The target is a DUF5071 domain-containing protein from Lachnospiraceae, possibly one domain of a longer chain. The site is a mostly helical surface where aromatic and aliphatic side chains lie among lysines and glutamates. The binder is a nanobody, numbered sequentially along its chain. All structures and outcomes here are computed, and none comes from a binding experiment.

Target sequence: MGTDIDTIFKMLSWNSSEKEQLRGIDEAKKIEYLSVLFQPIEDKSVWENCAKVISSKSDNELKKYMNNMFEWIKDMNWPGAFDIYARIKRMNVDCIMENYIYAIKIALKYQDINWLDYLSGLIENPEVYKLLPEEYQKLMTKYYNDFWKE

Starting nanobody: QVQLQESGGGLVQAGSSLRLACAATGSVDNIVVMGWYRQAPGKQRGMVAIIFTAGSTNYADSVKGRFTISRDNAKNTVYLQMNSLKPEDTATYYCHAVGLDRDGGDLSVIDYWGQGTQVTVSS

Predicted complex (target, then binder):
Amino acid sequence: MGTDIDTIFKMLSWNSSEKEQLRGIDEAKKIEYLSVLFQPIEDKSVWENCAKVISSKSDNELKKYMNNMFEWIKDMNWPGAFDIYARIKRMNVDCIMENYIYAIKIALKYQDINWLDYLSGLIENPEVYKLLPEEYQKLMTKYYNDFWKE
Amino acid sequence: QVQLQESGGGLVQAGSSLRLACAATGSVDNIVVMGWYRQAPGKQRGMVAIIFTAGSTNYADSVKGRFTISRDNAKNTVYLQMNSLKPEDTATYYCHAVGLDRDGGDLSVIDYWGQGTQVTVSS
């Protein structure tokens, strides 16, 4: 029997010692249902270490959580957001394209300019760019040039 | 495919509090945003507050600091706690959800709306 979830999340907190955090990460890698690791609402102090655990998972393990992955990069100041962003950029494009398009649609619906800025960075991968609908190729190029190329 | 049931509206005096609830049923696994919109007579329907699955929130400027949206993912229910109510908050409040849909390979986002609940704030 593994360590229970509540004990693991206590160890994952940035308030815990570095040694406890590393042990918490090792224990959290054993968690089968990854949904519990995505931005736990009750405690932002664990988000950075949860993101490290999520980043260690394979593309196959992560592909059903891609909406949660893209939601986490709505605000790059959120703990863990850089780790999640980097992990998305390393994923096979087949795993991300459907949810990337959903994220663009939702960000446009809510006029979430910051999210559109961050999402645009993914077109640095030419395979991602080519698979976007033409209207989103144009849109993401505009946001990319405005935000990433200064 | 998704049904939204609001509750908690009513008539209250200015300065009072009120709590709205909205339960989602049906194809709820694909819901990614829930929230509240409102419409006063003669005005356009406007966003009041939204909450994403992971708990990030957006608020209209007119309600920031007074209203709080929260979500119980296990119950697929969102709540709007409305404090320090003003006569200007009088409106029909609509529960809203955004779901993801795939129809014949086309990716789309679908809006679902509740029937609305009246909130009336008297001075």

The starting nanobody is the initial working design. Its CDR1 and CDR2 meet the target around Glu71, Ile106 and Tyr110, while CDR3 runs along the helix from Glu98 to Lys109. Every mutation is in the nanobody, and each design is compared with the working design it is made from.

The first design has isoleucine in place of Ala54, a CDR2 residue that touches the target's Gln39 and Glu71 and hydrogen-bonds to Glu71 through its backbone. Predicted binding is improved, and this becomes the working design. Ile54 keeps those contacts and also reaches the target's Phe38 and Trp72, probably filling hydrophobic space that a methyl group leaves empty. That appears to outweigh the loss of a salt bridge from the binder's Arg102 to the target's Glu98.

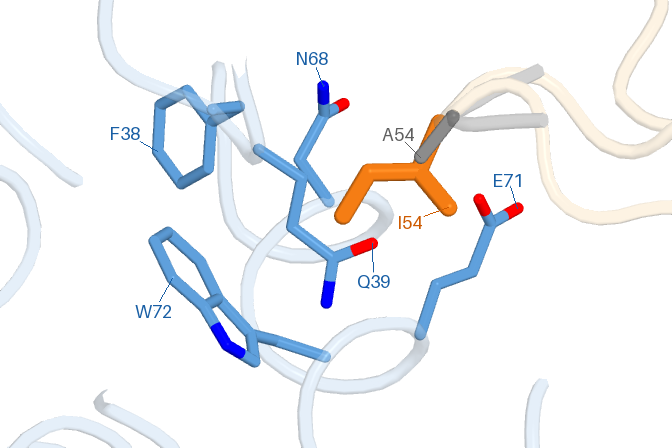
Isoleucine in place of Ala54 near Phe38, Glu71 and Trp72, with the old side chain gray, the new one orange and target residues blue. The close-ups each come from a single predicted structure, whose polar contacts are dashed; the text follows the consensus of the predictions, so the two can differ.

Next comes methionine in place of Ile50, which rests against the target's Tyr110 from CDR2. The design ranks far worse. Methionine still meets Tyr110, but the binder's Phe52 shifts from the target's Glu71 toward Ile106. The stiffer, branched isoleucine may support this part of the interface better.

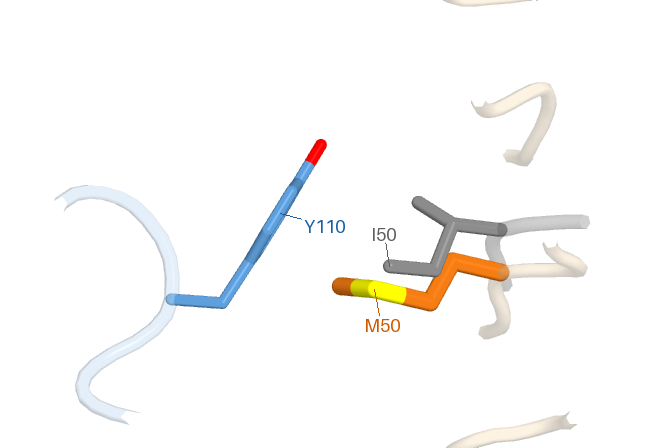
Methionine in place of Ile50, beside the target's Tyr110.

One design combines isoleucine in place of Val33, a CDR1 contact for the target's Tyr110, with glutamate in place of Asp111, which forms a salt bridge from CDR3 to the target's Lys109. The predicted effect is strongly negative. No reliable binding arrangement emerges, so there are no contacts to interpret. Each mutation adds just one carbon, and either could be responsible.

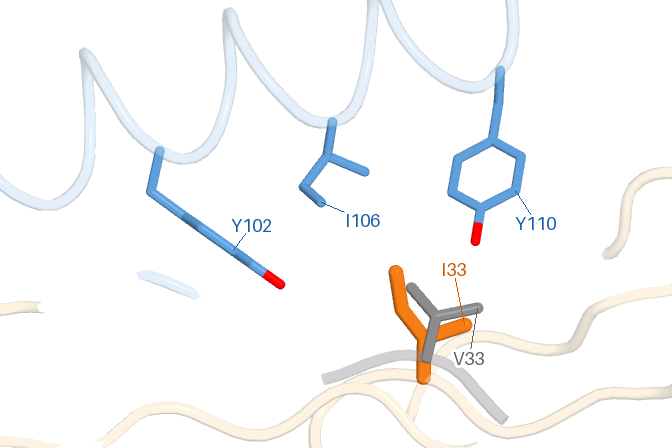
Isoleucine in place of Val33, with the target's Tyr102, Ile106 and Tyr110.

Valine in place of Leu107 shortens a CDR3 side chain lying against the target's Glu98, Ile101 and Tyr102. Predicted binding is greatly reduced. Valine keeps the same partners and the backbone hydrogen bond to the target's Lys105, though the binder's Val32 and Phe52 lose contacts with Asn67 and Glu71, respectively. Leucine's reach may be needed to seat the loop properly.

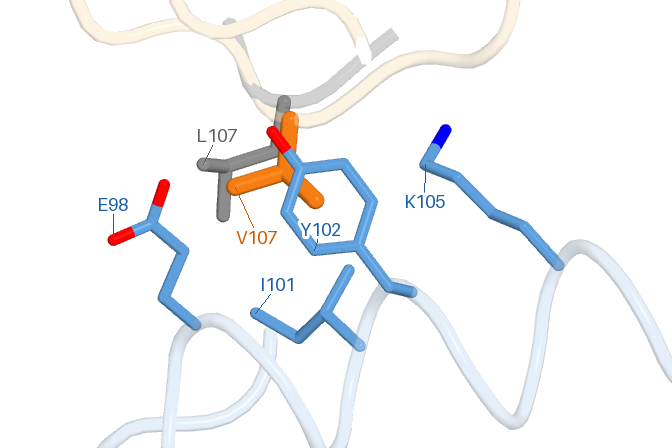
Valine in place of Leu107, among the target's Glu98, Ile101, Tyr102 and Lys105.

In CDR1, asparagine in place of Val32 changes a residue that touches the target's Asn67. This ranks much worse. Asn32 hydrogen-bonds to the target's Glu71 and Tyr102, but the binder's Asp101 loses its backbone bond to Tyr102. The new bonds may not repay the cost of taking a polar amide out of water.

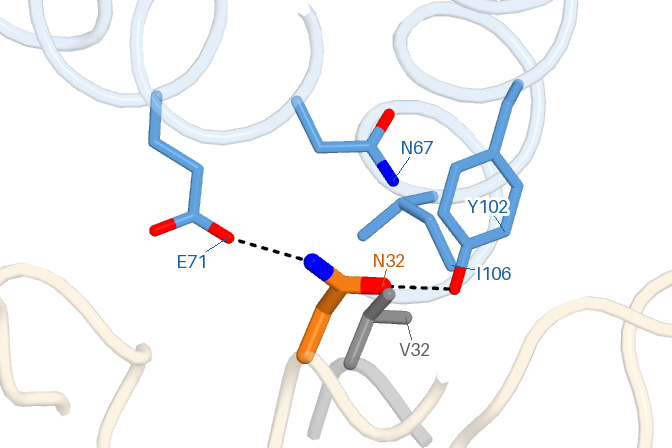
Asparagine in place of Val32, near the target's Asn67, Glu71 and Tyr102.

The following design has lysine in place of Ser56, a CDR2 neighbor of the target's Trp78. Predicted binding is sharply reduced. Lysine still touches Trp78, but the binder's Ile54 loses its backbone bond to the target's Glu71 and Phe52 loses contact with the same residue. A long, charged side chain probably unsettles the loop.

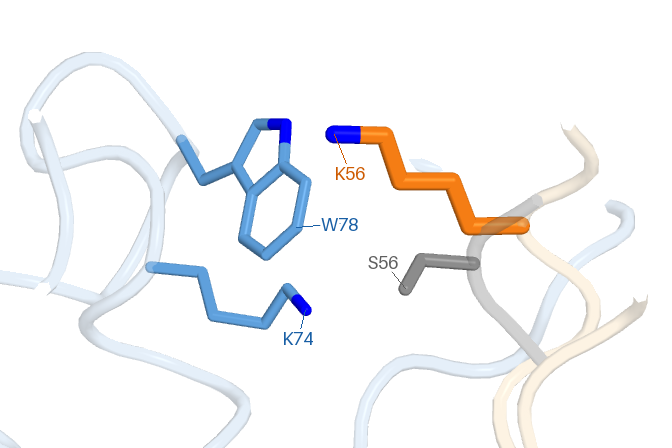
Lysine in place of Ser56, by the target's Lys74 and Trp78.

Isoleucine in place of Leu100 moves the branch point of a CDR3 side chain that leans on the target's Tyr102. The design ranks far worse. The Tyr102 contact survives, and the binder's Val32 moves from the target's Asn67 to Ile106. These small shifts do not explain so large a penalty.

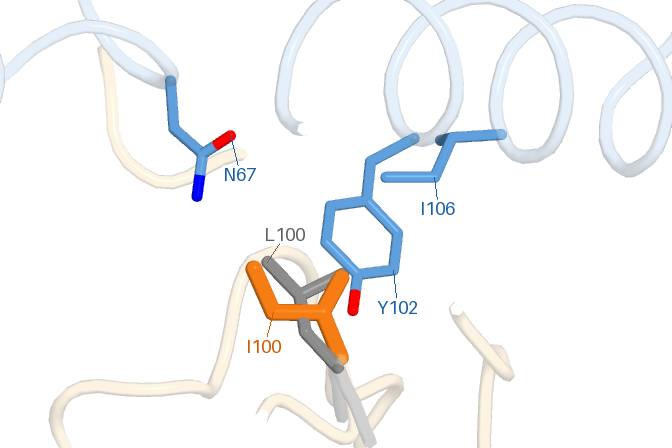
Isoleucine in place of Leu100, with the target's Asn67, Tyr102 and Ile106.

Two CDR2 mutations come together: isoleucine in place of Thr53, whose backbone bonds to the target's Glu71, and glutamine in place of Asn58, which has no lasting target contact. The predicted effect is positive, and both join the working design. Ile53 keeps the backbone bond, while Gln58 only grazes the target's Lys74, Tyr110 and Asp112. Glu71 gains hydrogen bonds from the binder's Gly55 backbone and from both the backbone and side chain of Ser56. The loop seems to close more fully around this carboxylate, though neither mutation can be credited alone.

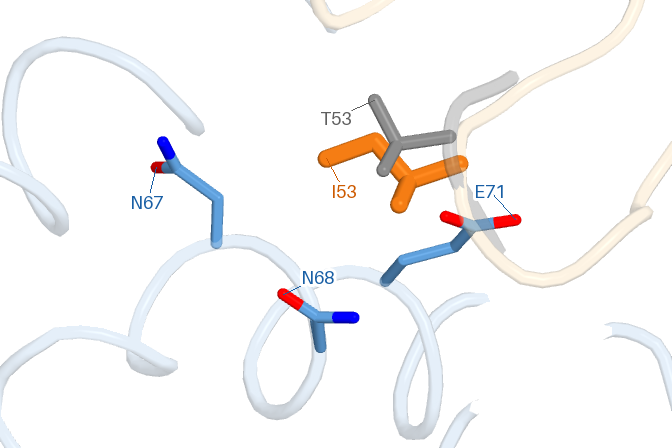
Isoleucine in place of Thr53, near the target's Asn67, Asn68 and Glu71.

Glutamate in place of Val109 puts a charge where CDR3 contacts the target's Lys105. Predicted binding is much reduced. Glu109 forms no salt bridge and hardly reaches Lys105 or Ile106. In CDR2, Gly55 loses its bond to the target's Glu71, and Ile54 leaves Phe38 and Asn68 for Trp47. Position 109 probably needs nonpolar contact with the lysine's carbon chain more than an opposite charge.

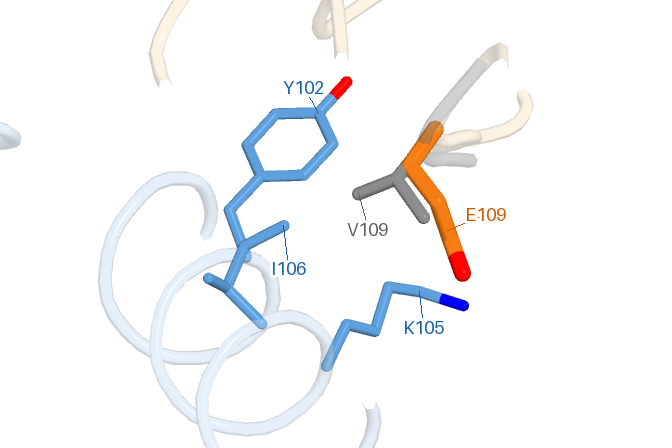
Glutamate in place of Val109, near the target's Tyr102, Lys105 and Ile106.

Valine in place of Ile54 trims a side chain now touching the target's Phe38, Asn68, Glu71 and Trp72. It ranks worse. Valine loses both aromatic partners, and the binder's Gly55 and Ser56 lose their hydrogen bonds to Glu71. Isoleucine's extra carbon apparently both reaches the rings and steadies the loop.

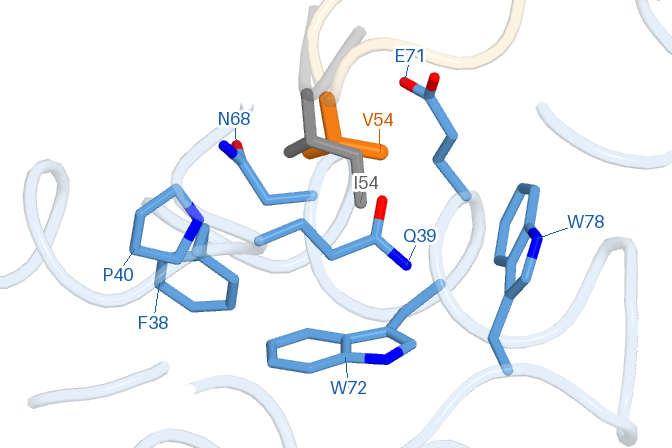
Valine in place of Ile54, with the target's Phe38, Asn68, Glu71 and Trp72.

A CDR3 design pairs glutamate in place of Leu100, which touches the target's Tyr102, with leucine in place of Val109, which touches its Lys105. Predicted binding is improved, and the working design takes on both. Glu100 stays against Tyr102 and adds a hydrogen bond to the target's Asn67, while Leu109 spreads across Tyr102, Lys105 and Ile106. The binder's Ile53 also meets Asn68, and Arg102 loses its salt bridge to Glu98. The new polar bond and the broader hydrophobic contact may both contribute.

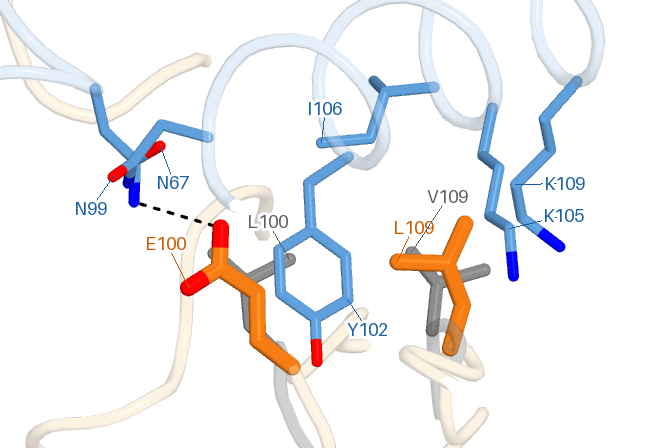
Leucine in place of Val109 and glutamate in place of Leu100, with the target's Asn67, Tyr102, Lys105 and Ile106.

Tryptophan in place of Ile50 brings a large ring to the contact with the target's Tyr110. The predicted effect is negative. Trp50 maintains that contact and the binder's Val98 joins it, but Ile53 slips off the target's Asn68. As with methionine, touching Tyr110 is not enough, which suggests that isoleucine's particular shape matters.

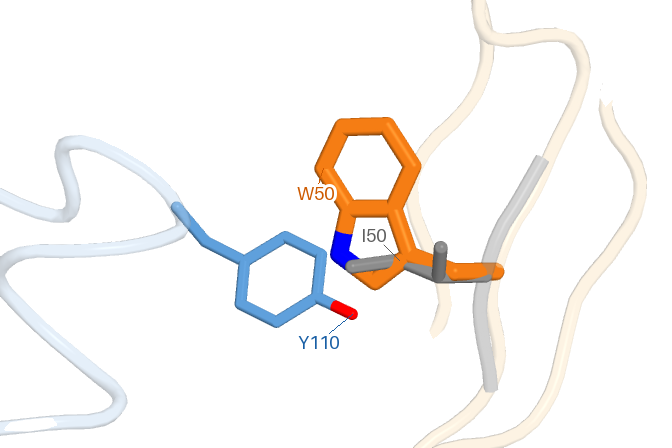
Tryptophan in place of Ile50, beside the target's Tyr110.

Another design has methionine in place of Ile50, against the target's Tyr110, and leucine in place of Glu100, which bonds to Asn67 and touches Tyr102. It ranks far worse. Both tyrosine contacts persist, but the Asn67 bond disappears, as do backbone bonds from the binder's Asp106 and Leu107 to the target's Lys105. Methionine was already costly by itself, so the share due to restoring leucine is uncertain.

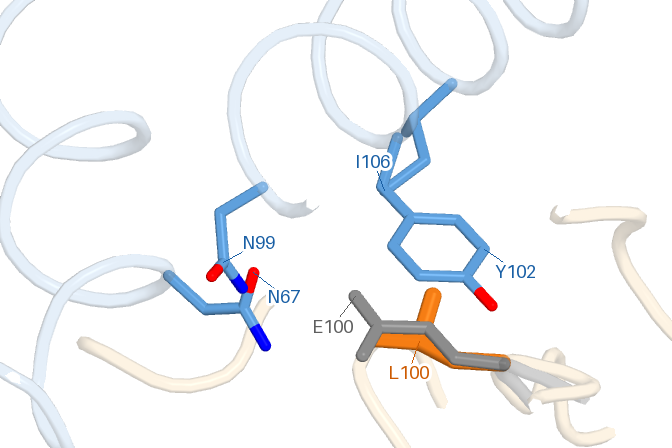
Leucine in place of Glu100, near the target's Asn67 and Tyr102.

Tyrosine in place of Ile54, which nestles by the target's Phe38 and Trp72, is combined with tyrosine in place of Asp106, whose backbone bonds to the target's Lys105. Predicted binding is greatly reduced, and the modelled nanobody has no dependable placement. A ring may be too bulky at position 54, but the CDR3 mutation could equally be the cause.

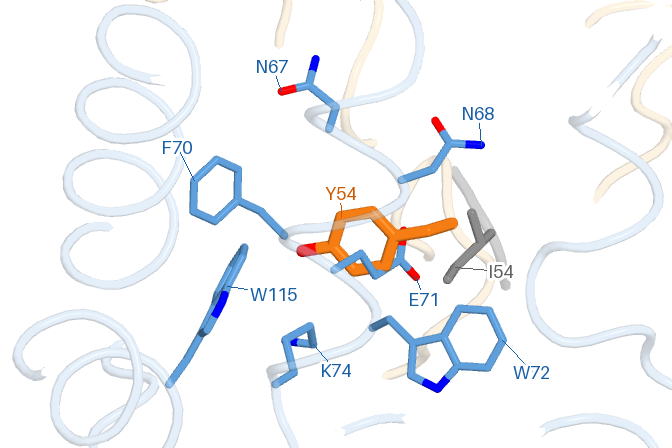
Tyrosine in place of Ile54, overlaid on the working design's pose near the target's Asn68, Glu71 and Trp72.

Arginine in place of Glu100 reverses the charge of the residue bonded to the target's Asn67 and lying on Tyr102. The predicted effect is strongly negative. Arginine keeps the Tyr102 contact without the hydrogen bond, and the binder's Phe52 loses the target's Ile106 and Trp115. The salt bridge from the binder's Arg102 to Glu98 returns without rescuing the design. Glutamate's shorter, hydrogen-bond-accepting side chain seems the better fit.

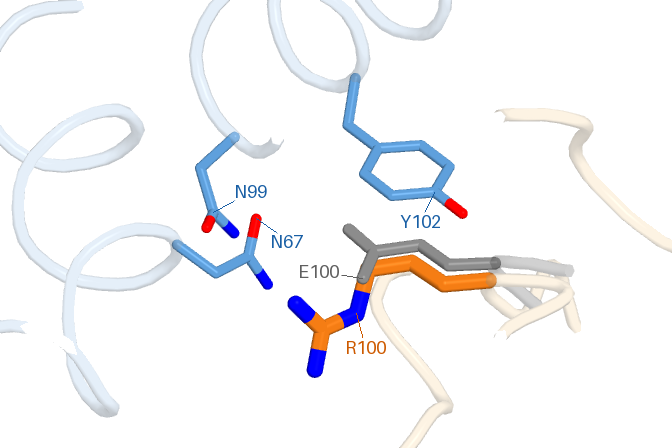
Arginine in place of Glu100, with the target's Asn67, Asn99 and Tyr102.

Aspartate in place of Ser56, which bonds to the target's Glu71 and touches Trp78, comes with tyrosine in place of Asp111, the salt-bridge partner of the target's Lys109. This design ranks much worse, and its position on the target is unresolved. Repulsion between Asp56 and Glu71 is plausible, as is a cost from removing the salt bridge, but the two cannot be separated.

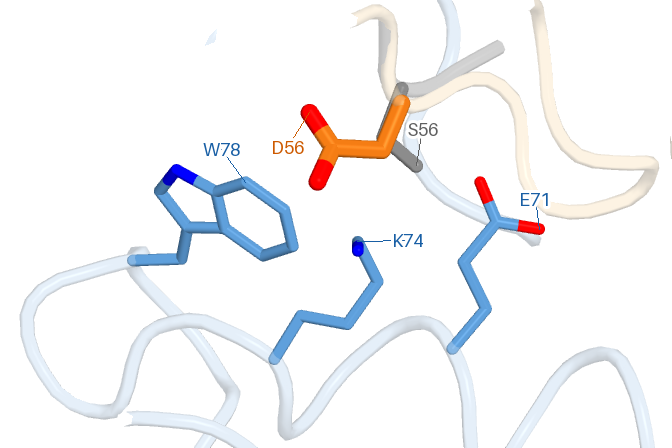
Aspartate in place of Ser56, overlaid on the working design's pose by the target's Glu71, Lys74 and Trp78.

Histidine in place of Phe52 is paired with glycine in place of Leu107. Phe52 contacts the target's Glu71, Lys74, Ile106, Tyr110 and Trp115, and Leu107 covers its Glu98, Ile101 and Tyr102. Predicted binding is heavily reduced. His52 retains only Glu71, and Gly107 only the backbone bond to the target's Lys105. Losing hydrophobic contact in both loops is the likely reason.

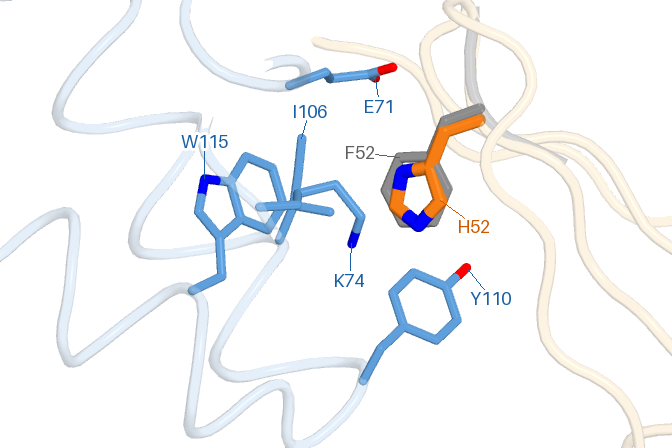
Histidine in place of Phe52, among the target's Glu71, Lys74, Ile106, Tyr110 and Trp115.

Serine in place of Gly55 and valine in place of Ser56 alter two residues that hydrogen-bond to the target's Glu71, with Ser56 also touching Trp78. The design ranks worse. Ser55 just brushes the target's Ile41, Val56 lies against Lys74 and Trp78, and neither bonds to Glu71. The turn probably depends on glycine's flexibility, serine's hydroxyl, or both.

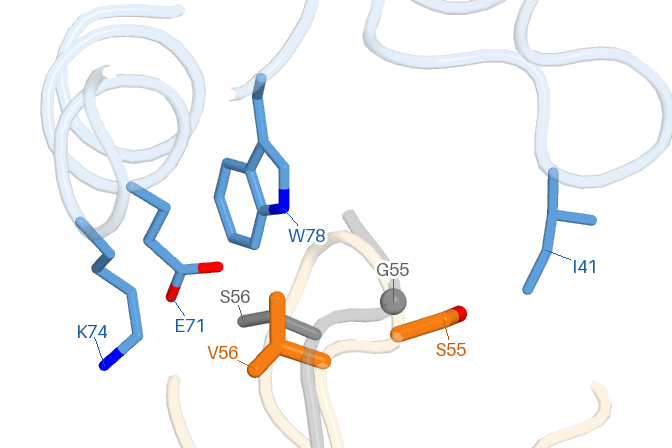
Valine in place of Ser56 and serine in place of Gly55, with the target's Ile41, Glu71, Lys74 and Trp78.

The best design overall carries Ile53, Ile54, Gln58, Glu100 and Leu109. It ranks far better than the starting nanobody, and its interface is predicted with confidence.

Final nanobody: QVQLQESGGGLVQAGSSLRLACAATGSVDNIVVMGWYRQAPGKQRGMVAIIFIIGSTQYADSVKGRFTISRDNAKNTVYLQMNSLKPEDTATYYCHAVGEDRDGGDLSLIDYWGQGTQVTVSS

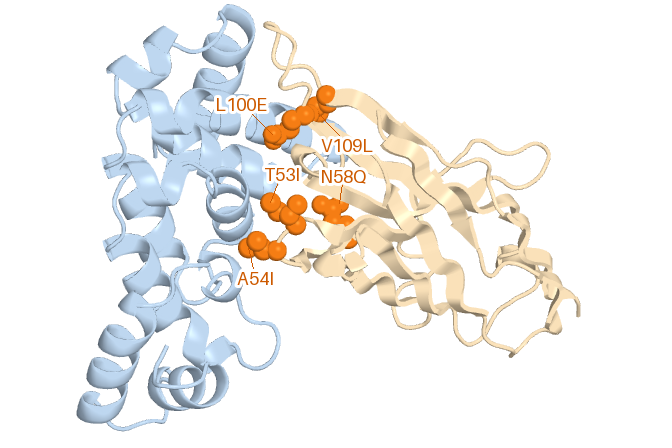
The whole final complex, with the target pale blue, the binder pale orange and side chains that differ from the start as orange spheres.

On this target, the predictions favor a CDR2 loop that surrounds Glu71 with backbone hydrogen bonds from binder positions 53 to 56, with glycine at 55 and a small hydroxyl side chain at 56. Isoleucine at 54 reaches the target's Phe38 and Trp72, which alanine and valine miss. Around the target's Ile106 and Tyr110, the preferred binder residues are hydrophobic: Val32, Val33, Ile50 and Phe52. In CDR3, the predictions favor leucines at 107 and 109 along the helix bearing Tyr102 and Lys105, glutamate at 100 for Asn67, and aspartate at 111 for Lys109. The evidence for positions 33, 52, 53, 55, 58 and 111, and for leucine at 109, comes only from paired mutations.

The predictions argue against shortening binder residues 54 or 107, and against asparagine at 32, methionine or tryptophan at 50, lysine at 56, isoleucine or arginine at 100, and glutamate at 109. A salt bridge to the target's Glu98 appears dispensable, and is a poor trade for snug hydrophobic contact or the hydrogen bonds around Glu71.